Nanobody replacements against a DsrE family protein

Target, a DsrE family protein from the PVC group: MKVAIIVISDPQSGGDEAEGRAINALVLAHECKEGGDEVALIFKGAGTRWPERLSRLDHRASALYNSVRDTVRGASRTCAKNFGAAESAVAAGVPLIADTPLAGTEGVLGLRPYLADDWKLVVF

Starting nanobody, numbered sequentially along the chain: QVQLQESGGGLVQAGGSLRLSCAASGSLSSFDALGWYRQAPGKQREFVAISTDEMDAYAGSVKGRFTISRDNAKNTVYLQMNSLEPEDTAVYYCNVKKGTKNYWGQGTQVTVSA

Computed backbone of the complex, before any changes:
Amino acid sequence: MKVAIIVISDPQSGGDEAEGRAINALVLAHECKEGGDEVALIFKGAGTRWPERLSRLDHRASALYNSVRDTVRGASRTCAKNFGAAESAVAAGVPLIADTPLAGTEGVLGLRPYLADDWKLVVF
Amino acid sequence: QVQLQESGGGLVQAGGSLRLSCAASGSLSSFDALGWYRQAPGKQREFVAISTDEMDAYAGSVKGRFTISRDNAKNTVYLQMNSLEPEDTAVYYCNVKKGTKNYWGQGTQVTVSA
């Protein structure tokens, strides 16, 4: 099975709900990885702030994140810039992806290639 | 479609050094990211180091001791591991990312004795 897991929830404003969404995205990545699936973990929108948060050793999900780090595809370049997360995502070792041109931006990480290639998409 | 082959693993005493190599069948400049991961017995595969066009990044447990590098002419990625500790004992995997695909090598064993 091919699964793209997209994290959009905002660690900055979202409290327990945003944290719960991010942890459940990581749990799904773990489940699918253990099942032998292809997994792409993707950060878009405000979710581009998660790489820095999850890389902190004192974050409760840091160990889980590190165990699924090999599934990370990247963070959307324009999203990361718009949410002030570009430098922090890069410092956390998450590539900024701009494979989809969008007028007036530096490009975004497109989801259509996953839909066209019959990936299951799950948004958190 | 992309083949990766790791080498350079082995047995080393604590405090010692090793350099791992990963030969790629394609141009390194065509990949979005180049990385090293490791898996200790009974544990999940975990992040060690990654190199992108913007910068290199490391897991906290290896920062300052390990260095990722590349030789584009040889299509080879390296991991220089200094000040090795017994906790660094694992199978080390090379990884490259391109588009929707991850490519993995076979792994090379690193064993650090006390």

All structures and changes in binding here are computed predictions, not measurements.

1. Thr100Gly removes a CDR3 side chain that rests on target Tyr114. The replacement is predicted to weaken binding, so the starting design remains the baseline. The mutant has no reliable pose; glycine may cost both packing and loop rigidity.

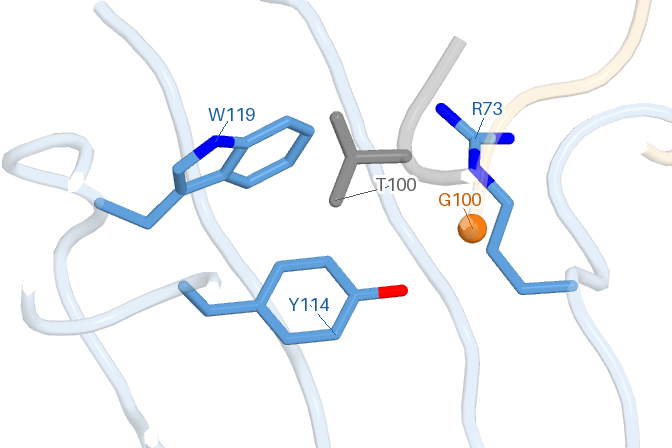
Thr100Gly, with the old side chain gray, the new residue orange, and target Arg73, Tyr114 and Trp119 blue. Each close-up shows one of several predicted models, with close polar atoms joined by dashes; the description keeps to bonds found in a majority of the models.

2. Glu54Tyr replaces a CDR2 glutamate that forms a salt bridge with target Arg77 and touches Val90. The mutant is predicted to outperform the baseline and takes its place. Tyr54 lies against target Ala86, Glu87, Val90 and Leu96, while binder Thr100 gains target Trp119. In this background, broader packing seems to outweigh the lost charge pair.

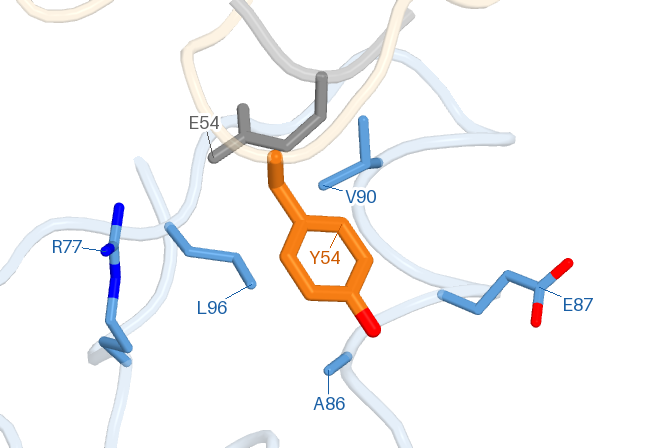
Glu54Tyr with target Arg77, Ala86, Glu87, Val90 and Leu96.

3. Ile50Trp enlarges a CDR2 residue that sits on target Gly93 and Pro95. The mutant is expected to bind less strongly than the baseline and is dropped. Trp50 keeps target Pro95 and hydrogen-bonds to the Gly93 backbone, but binder Met55 loses target Glu87 and Ala91. The bulky ring may displace its neighbours.

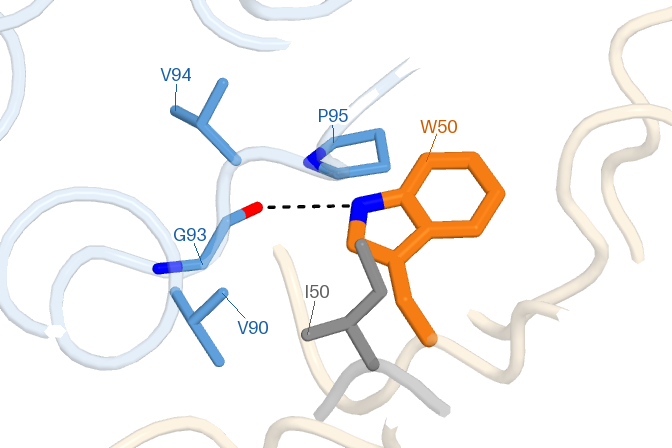
Ile50Trp with target Val90, Gly93, Val94 and Pro95.

4. Thr52Val swaps a hydroxyl for a methyl where CDR2 touches target Pro95. Predicted binding is sharply down, and Thr52 stays. Valine still touches Pro95, but binder Asp53 loses its salt bridge with target Arg77, and binder Tyr54 and Met55 lose some packing. The hydroxyl may help shape the loop.

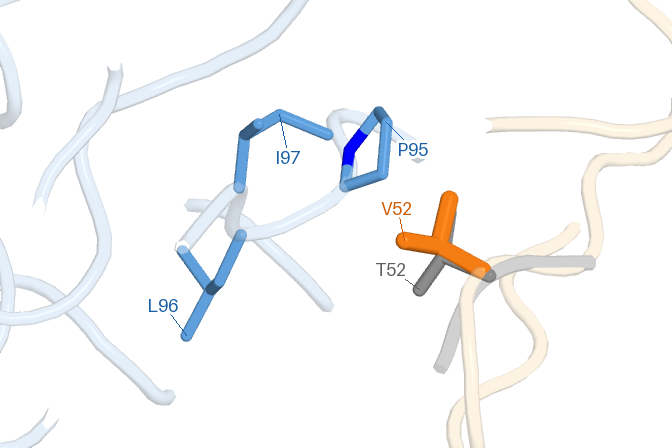
Thr52Val with target Pro95, Leu96 and Ile97, the old binder laid onto the new pose.

5. Met55Ile changes a CDR2 residue lying against target Glu87, Val90 and Ala91. By the model's reckoning, the mutant is a weaker binder than the baseline, which stands. Ile55 reaches only Val90 on the target. A side chain that branches next to the backbone may fit this loop poorly.

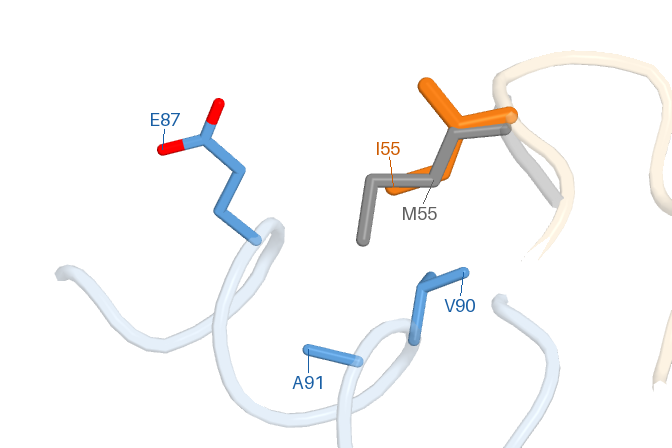
Met55Ile with target Glu87, Val90 and Ala91.

6. Asp53Val replaces the CDR2 aspartate paired with target Arg77. The mutant is predicted to bind far less strongly and is set aside. Val53 makes no lasting contact with the target, so the likely cost is a salt bridge given up with little in return.

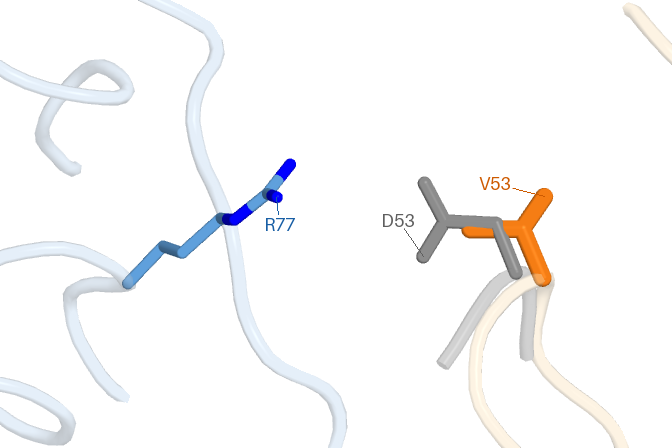
Asp53Val with target Arg77.

7. Thr100Ile changes the CDR3 threonine that now touches target Pro113, Tyr114 and Trp119. The replacement strengthens predicted binding and joins the baseline. Ile100 keeps those partners, adds target Asp117 and makes a backbone hydrogen bond to Tyr114. A larger nonpolar side chain probably covers this proline and aromatic patch more fully.

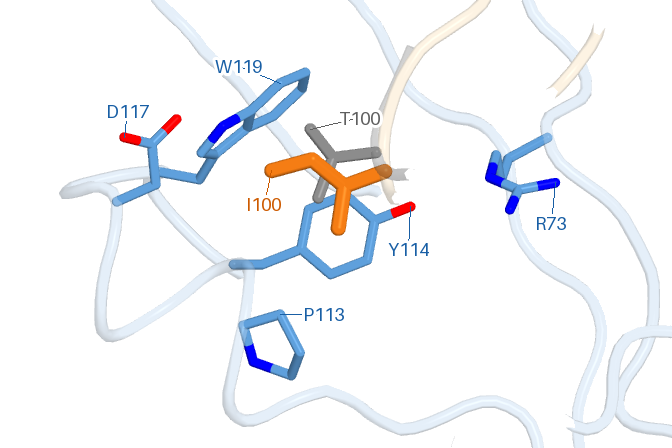
Thr100Ile with target Pro113, Tyr114, Asp117 and Trp119.

8. Gly99Trp+Asn102Ala alters CDR3, where the Gly99 backbone hydrogen-bonds to target Arg73 and Asn102 to the backbone of target Val72. In the prediction, the mutant falls far short of the baseline, and neither replacement is kept. Trp99 retains the Arg73 bond and reaches target Pro113, but Ala102 has no stable contact. Binder Lys97 and Ile100 also lose hydrogen bonds, suggesting a disturbed loop; either replacement could be responsible.

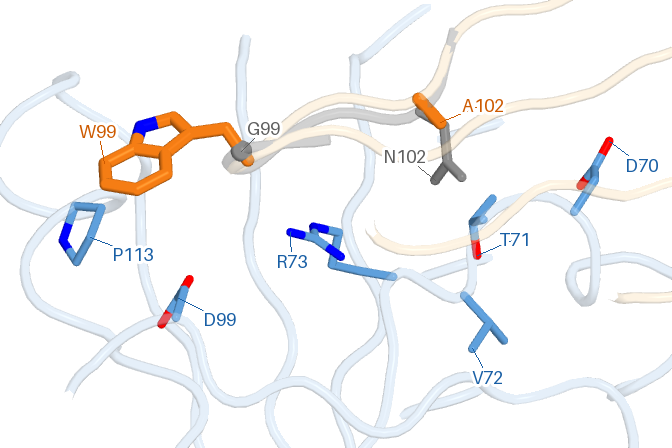
Gly99Trp+Asn102Ala with target Asp70, Val72, Arg73 and Pro113.

9. Lys97Arg replaces a CDR3 lysine that hydrogen-bonds to the backbone of target Val72 and lies along Arg73 and Pro95. The mutant is computed to bind less strongly than the baseline, so Lys97 stays. Arg97 keeps only the Pro95 contact. Despite the same charge, its broad, flat tip probably fits less well than lysine's small amine.

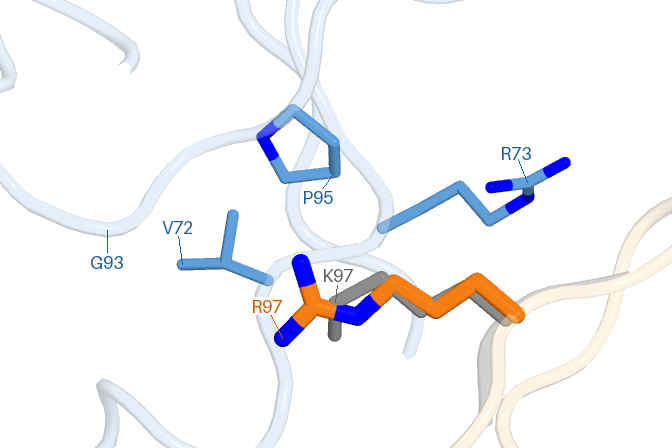
Lys97Arg with target Val72, Arg73, Gly93 and Pro95.

10. Ala57Phe puts a ring on a CDR2 residue that touches target Ala91. Predicted binding is down by a wide margin, and the baseline holds. No dependable pose emerges, so contacts cannot explain the result, though there may simply be too little room.

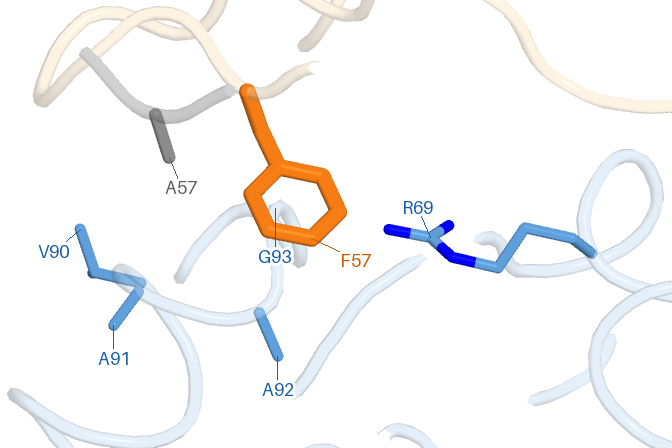
Ala57Phe with target Arg69, Val90, Ala91 and Gly93.

11. Lys101Arg changes a CDR3 lysine that forms a salt bridge with target Glu38. The model rates the mutant a stronger binder, and it becomes the baseline. Arg101 pairs with both Glu38 and Asp117 of the target. Spanning the two acids seems to outweigh the nearby positive charge of target Lys2.

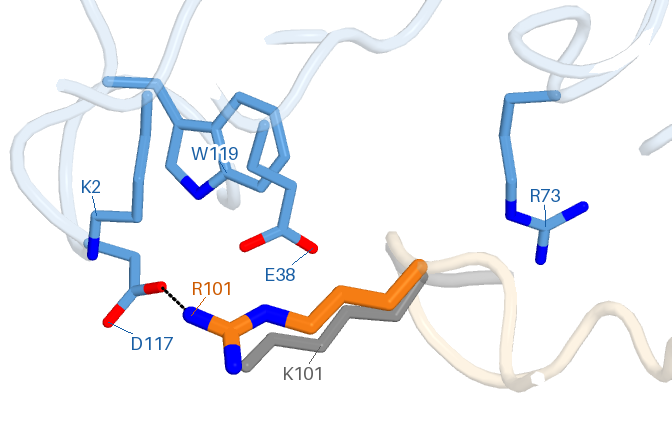
Lys101Arg with target Lys2, Glu38 and Asp117.

12. Leu28Ile+Ala33Gly alters CDR1, where Leu28 has no persistent target contact and Ala33 touches target Pro95. The mutant is expected to bind more strongly, and both replacements carry forward. Neither new residue holds a target contact, but binder Tyr37 gains a hydrogen bond to the backbone of target Arg69. Target Arg73 gains packing from binder Asp32 and a backbone hydrogen bond from binder Arg101. The benefit looks indirect and cannot be assigned to either replacement alone.

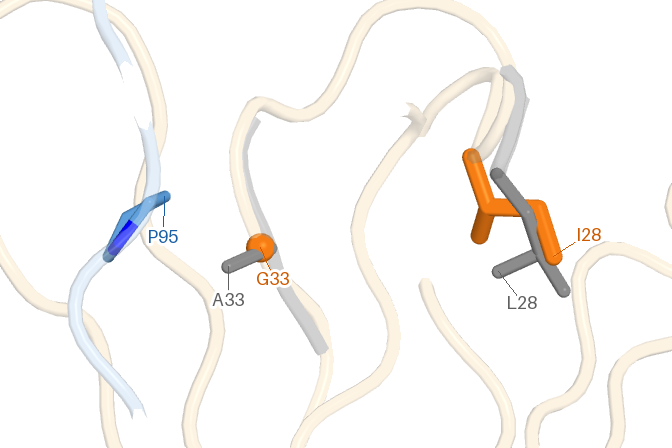
Leu28Ile+Ala33Gly with target Pro95.

13. Asp32Met replaces a CDR1 aspartate that forms a salt bridge with target Arg73 and touches Ile97. The replacement greatly weakens modelled binding and is dropped. Met32 keeps only the Ile97 contact, and binder Arg101 loses its backbone bond to Arg73. The acid may hold that target arginine in place for other partners.

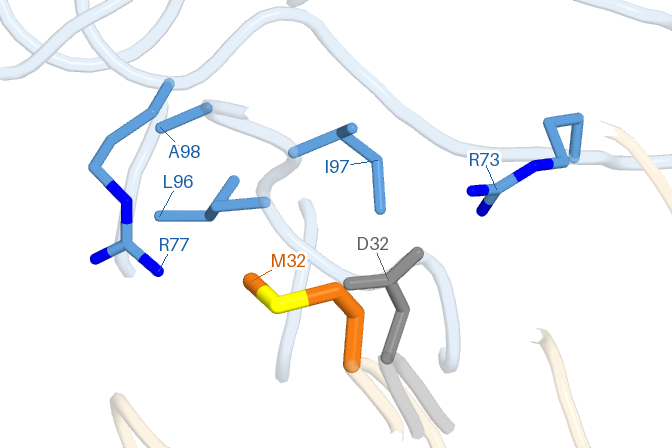
Asp32Met with target Arg73, Arg77 and Ile97.

14. Met55Gly removes a CDR2 side chain now resting on target Val90 and Ala91. The mutant is predicted to outperform the baseline and replaces it. Gly55 only grazes Val90, while target Arg77 trades its salt bridge with binder Asp53 for a hydrogen bond and packing with binder Tyr54. Glycine may let the loop settle in a way that is worth more than methionine's contacts.

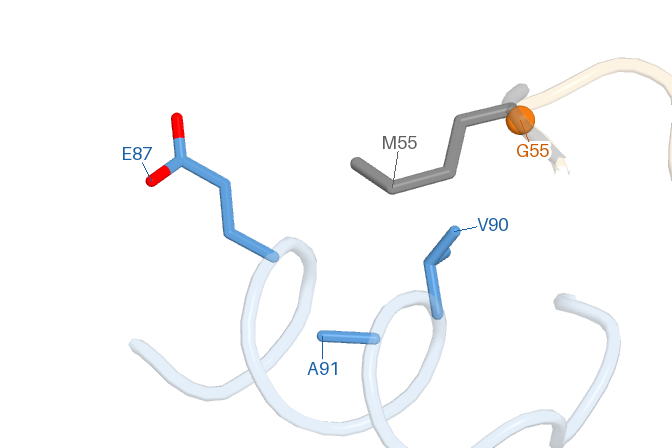
Met55Gly with target Glu87, Val90 and Ala91.

15. Asp32Phe puts an aromatic ring in place of the CDR1 acid that still contacts target Arg73 and Ile97. The mutant is computed to bind less strongly than the baseline, so Asp32 stays. Phe32 touches only Ile97, and binder Lys97 and Arg101 lose contacts with target Arg73. As with methionine, nonpolar packing appears unable to make up for the salt bridge.

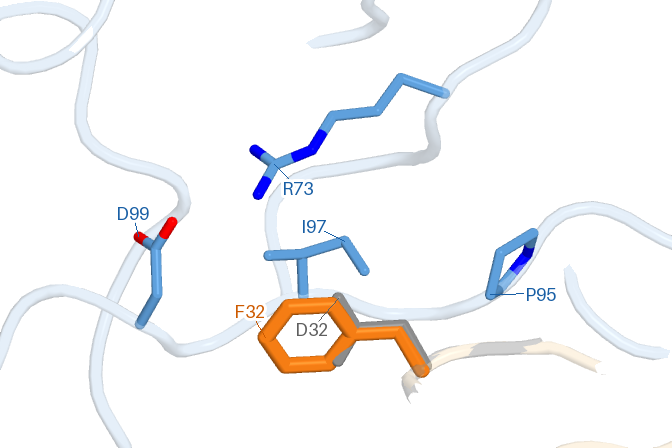
Asp32Phe with target Arg73, Pro95, Ile97 and Asp99.

16. Tyr54Glu restores the original CDR2 residue where tyrosine hydrogen-bonds to target Arg77 and lies against Arg77, Val90 and Leu96. Predicted binding is about flat, and the baseline keeps Tyr54. Glu54 forms a salt bridge with Arg77 and touches both nonpolar partners. Tyrosine's earlier advantage may have depended on its surroundings, which now include binder Gly55.

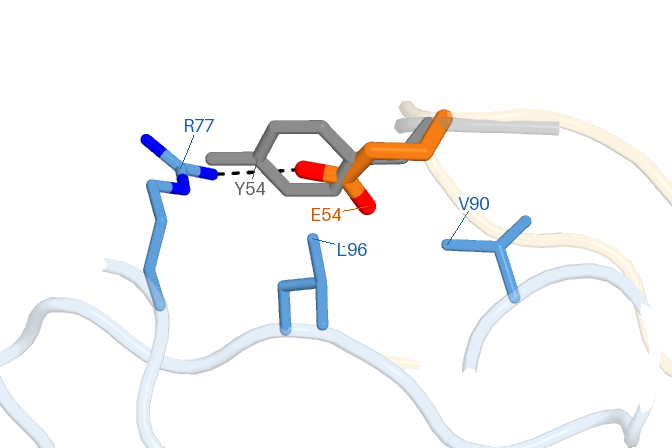
Tyr54Glu with target Arg77, Val90 and Leu96.

17. Ile50Lys puts a charge on the CDR2 residue that sits against target Gly93. By the model's reckoning, the mutant is a far weaker binder, and Ile50 stays. Its pose is too uncertain to read contacts from; burying an unpaired charge is one possible cause.

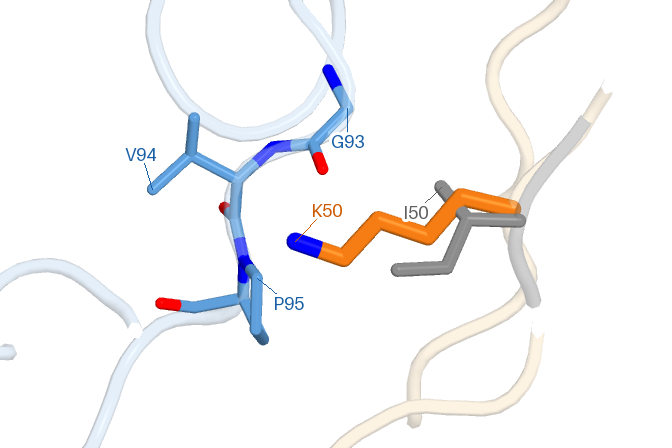
Ile50Lys laid onto the baseline's pose, with target Gly93, Val94 and Pro95.

The best design is mutant 14, which carries Leu28Ile+Ala33Gly+Glu54Tyr+Met55Gly+Thr100Ile+Lys101Arg. It has a confidently modelled interface and is predicted to bind far more strongly than the starting nanobody.

Final sequence: QVQLQESGGGLVQAGGSLRLSCAASGSISSFDGLGWYRQAPGKQREFVAISTDYGDAYAGSVKGRFTISRDNAKNTVYLQMNSLEPEDTAVYYCNVKKGIRNYWGQGTQVTVSA

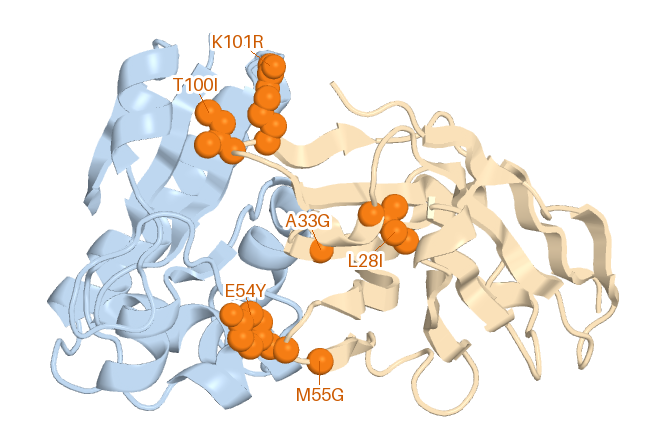
The final complex, with the target pale blue, the binder pale orange and side chains that differ from the start as orange spheres.

The predictions favor a binder that surrounds target Val72 and Arg73 with polar contacts, using an acid at binder position 32, lysine over arginine at 97, and Gly99 and Asn102, which were changed only together. They also favor a nonpolar side chain such as isoleucine at 100, against target Pro113, Tyr114 and Trp119, and arginine at 101, facing target Glu38. In CDR1, Ile28 and Gly33 are favored as a pair.

In CDR2, the predictions prefer a medium-sized nonpolar residue at 50, threonine at 52, glycine at 55 and a small residue at 57. Aspartate is preferred to valine at 53, although its salt bridge is absent from the final design. In that design, either tyrosine or glutamate at 54 can engage target Arg77 while covering Val90 and Leu96. Binder framework residues Tyr37, Gln44, Arg45, Phe47 and Trp104 meet target Ser67, Arg69 and Asp70, but their preferences are untested.

The predictions disfavor bulky rings at binder positions 50 and 57, lysine at 50, valine at 52, isoleucine at 55, glycine at 100 and nonpolar substitutes for Asp32.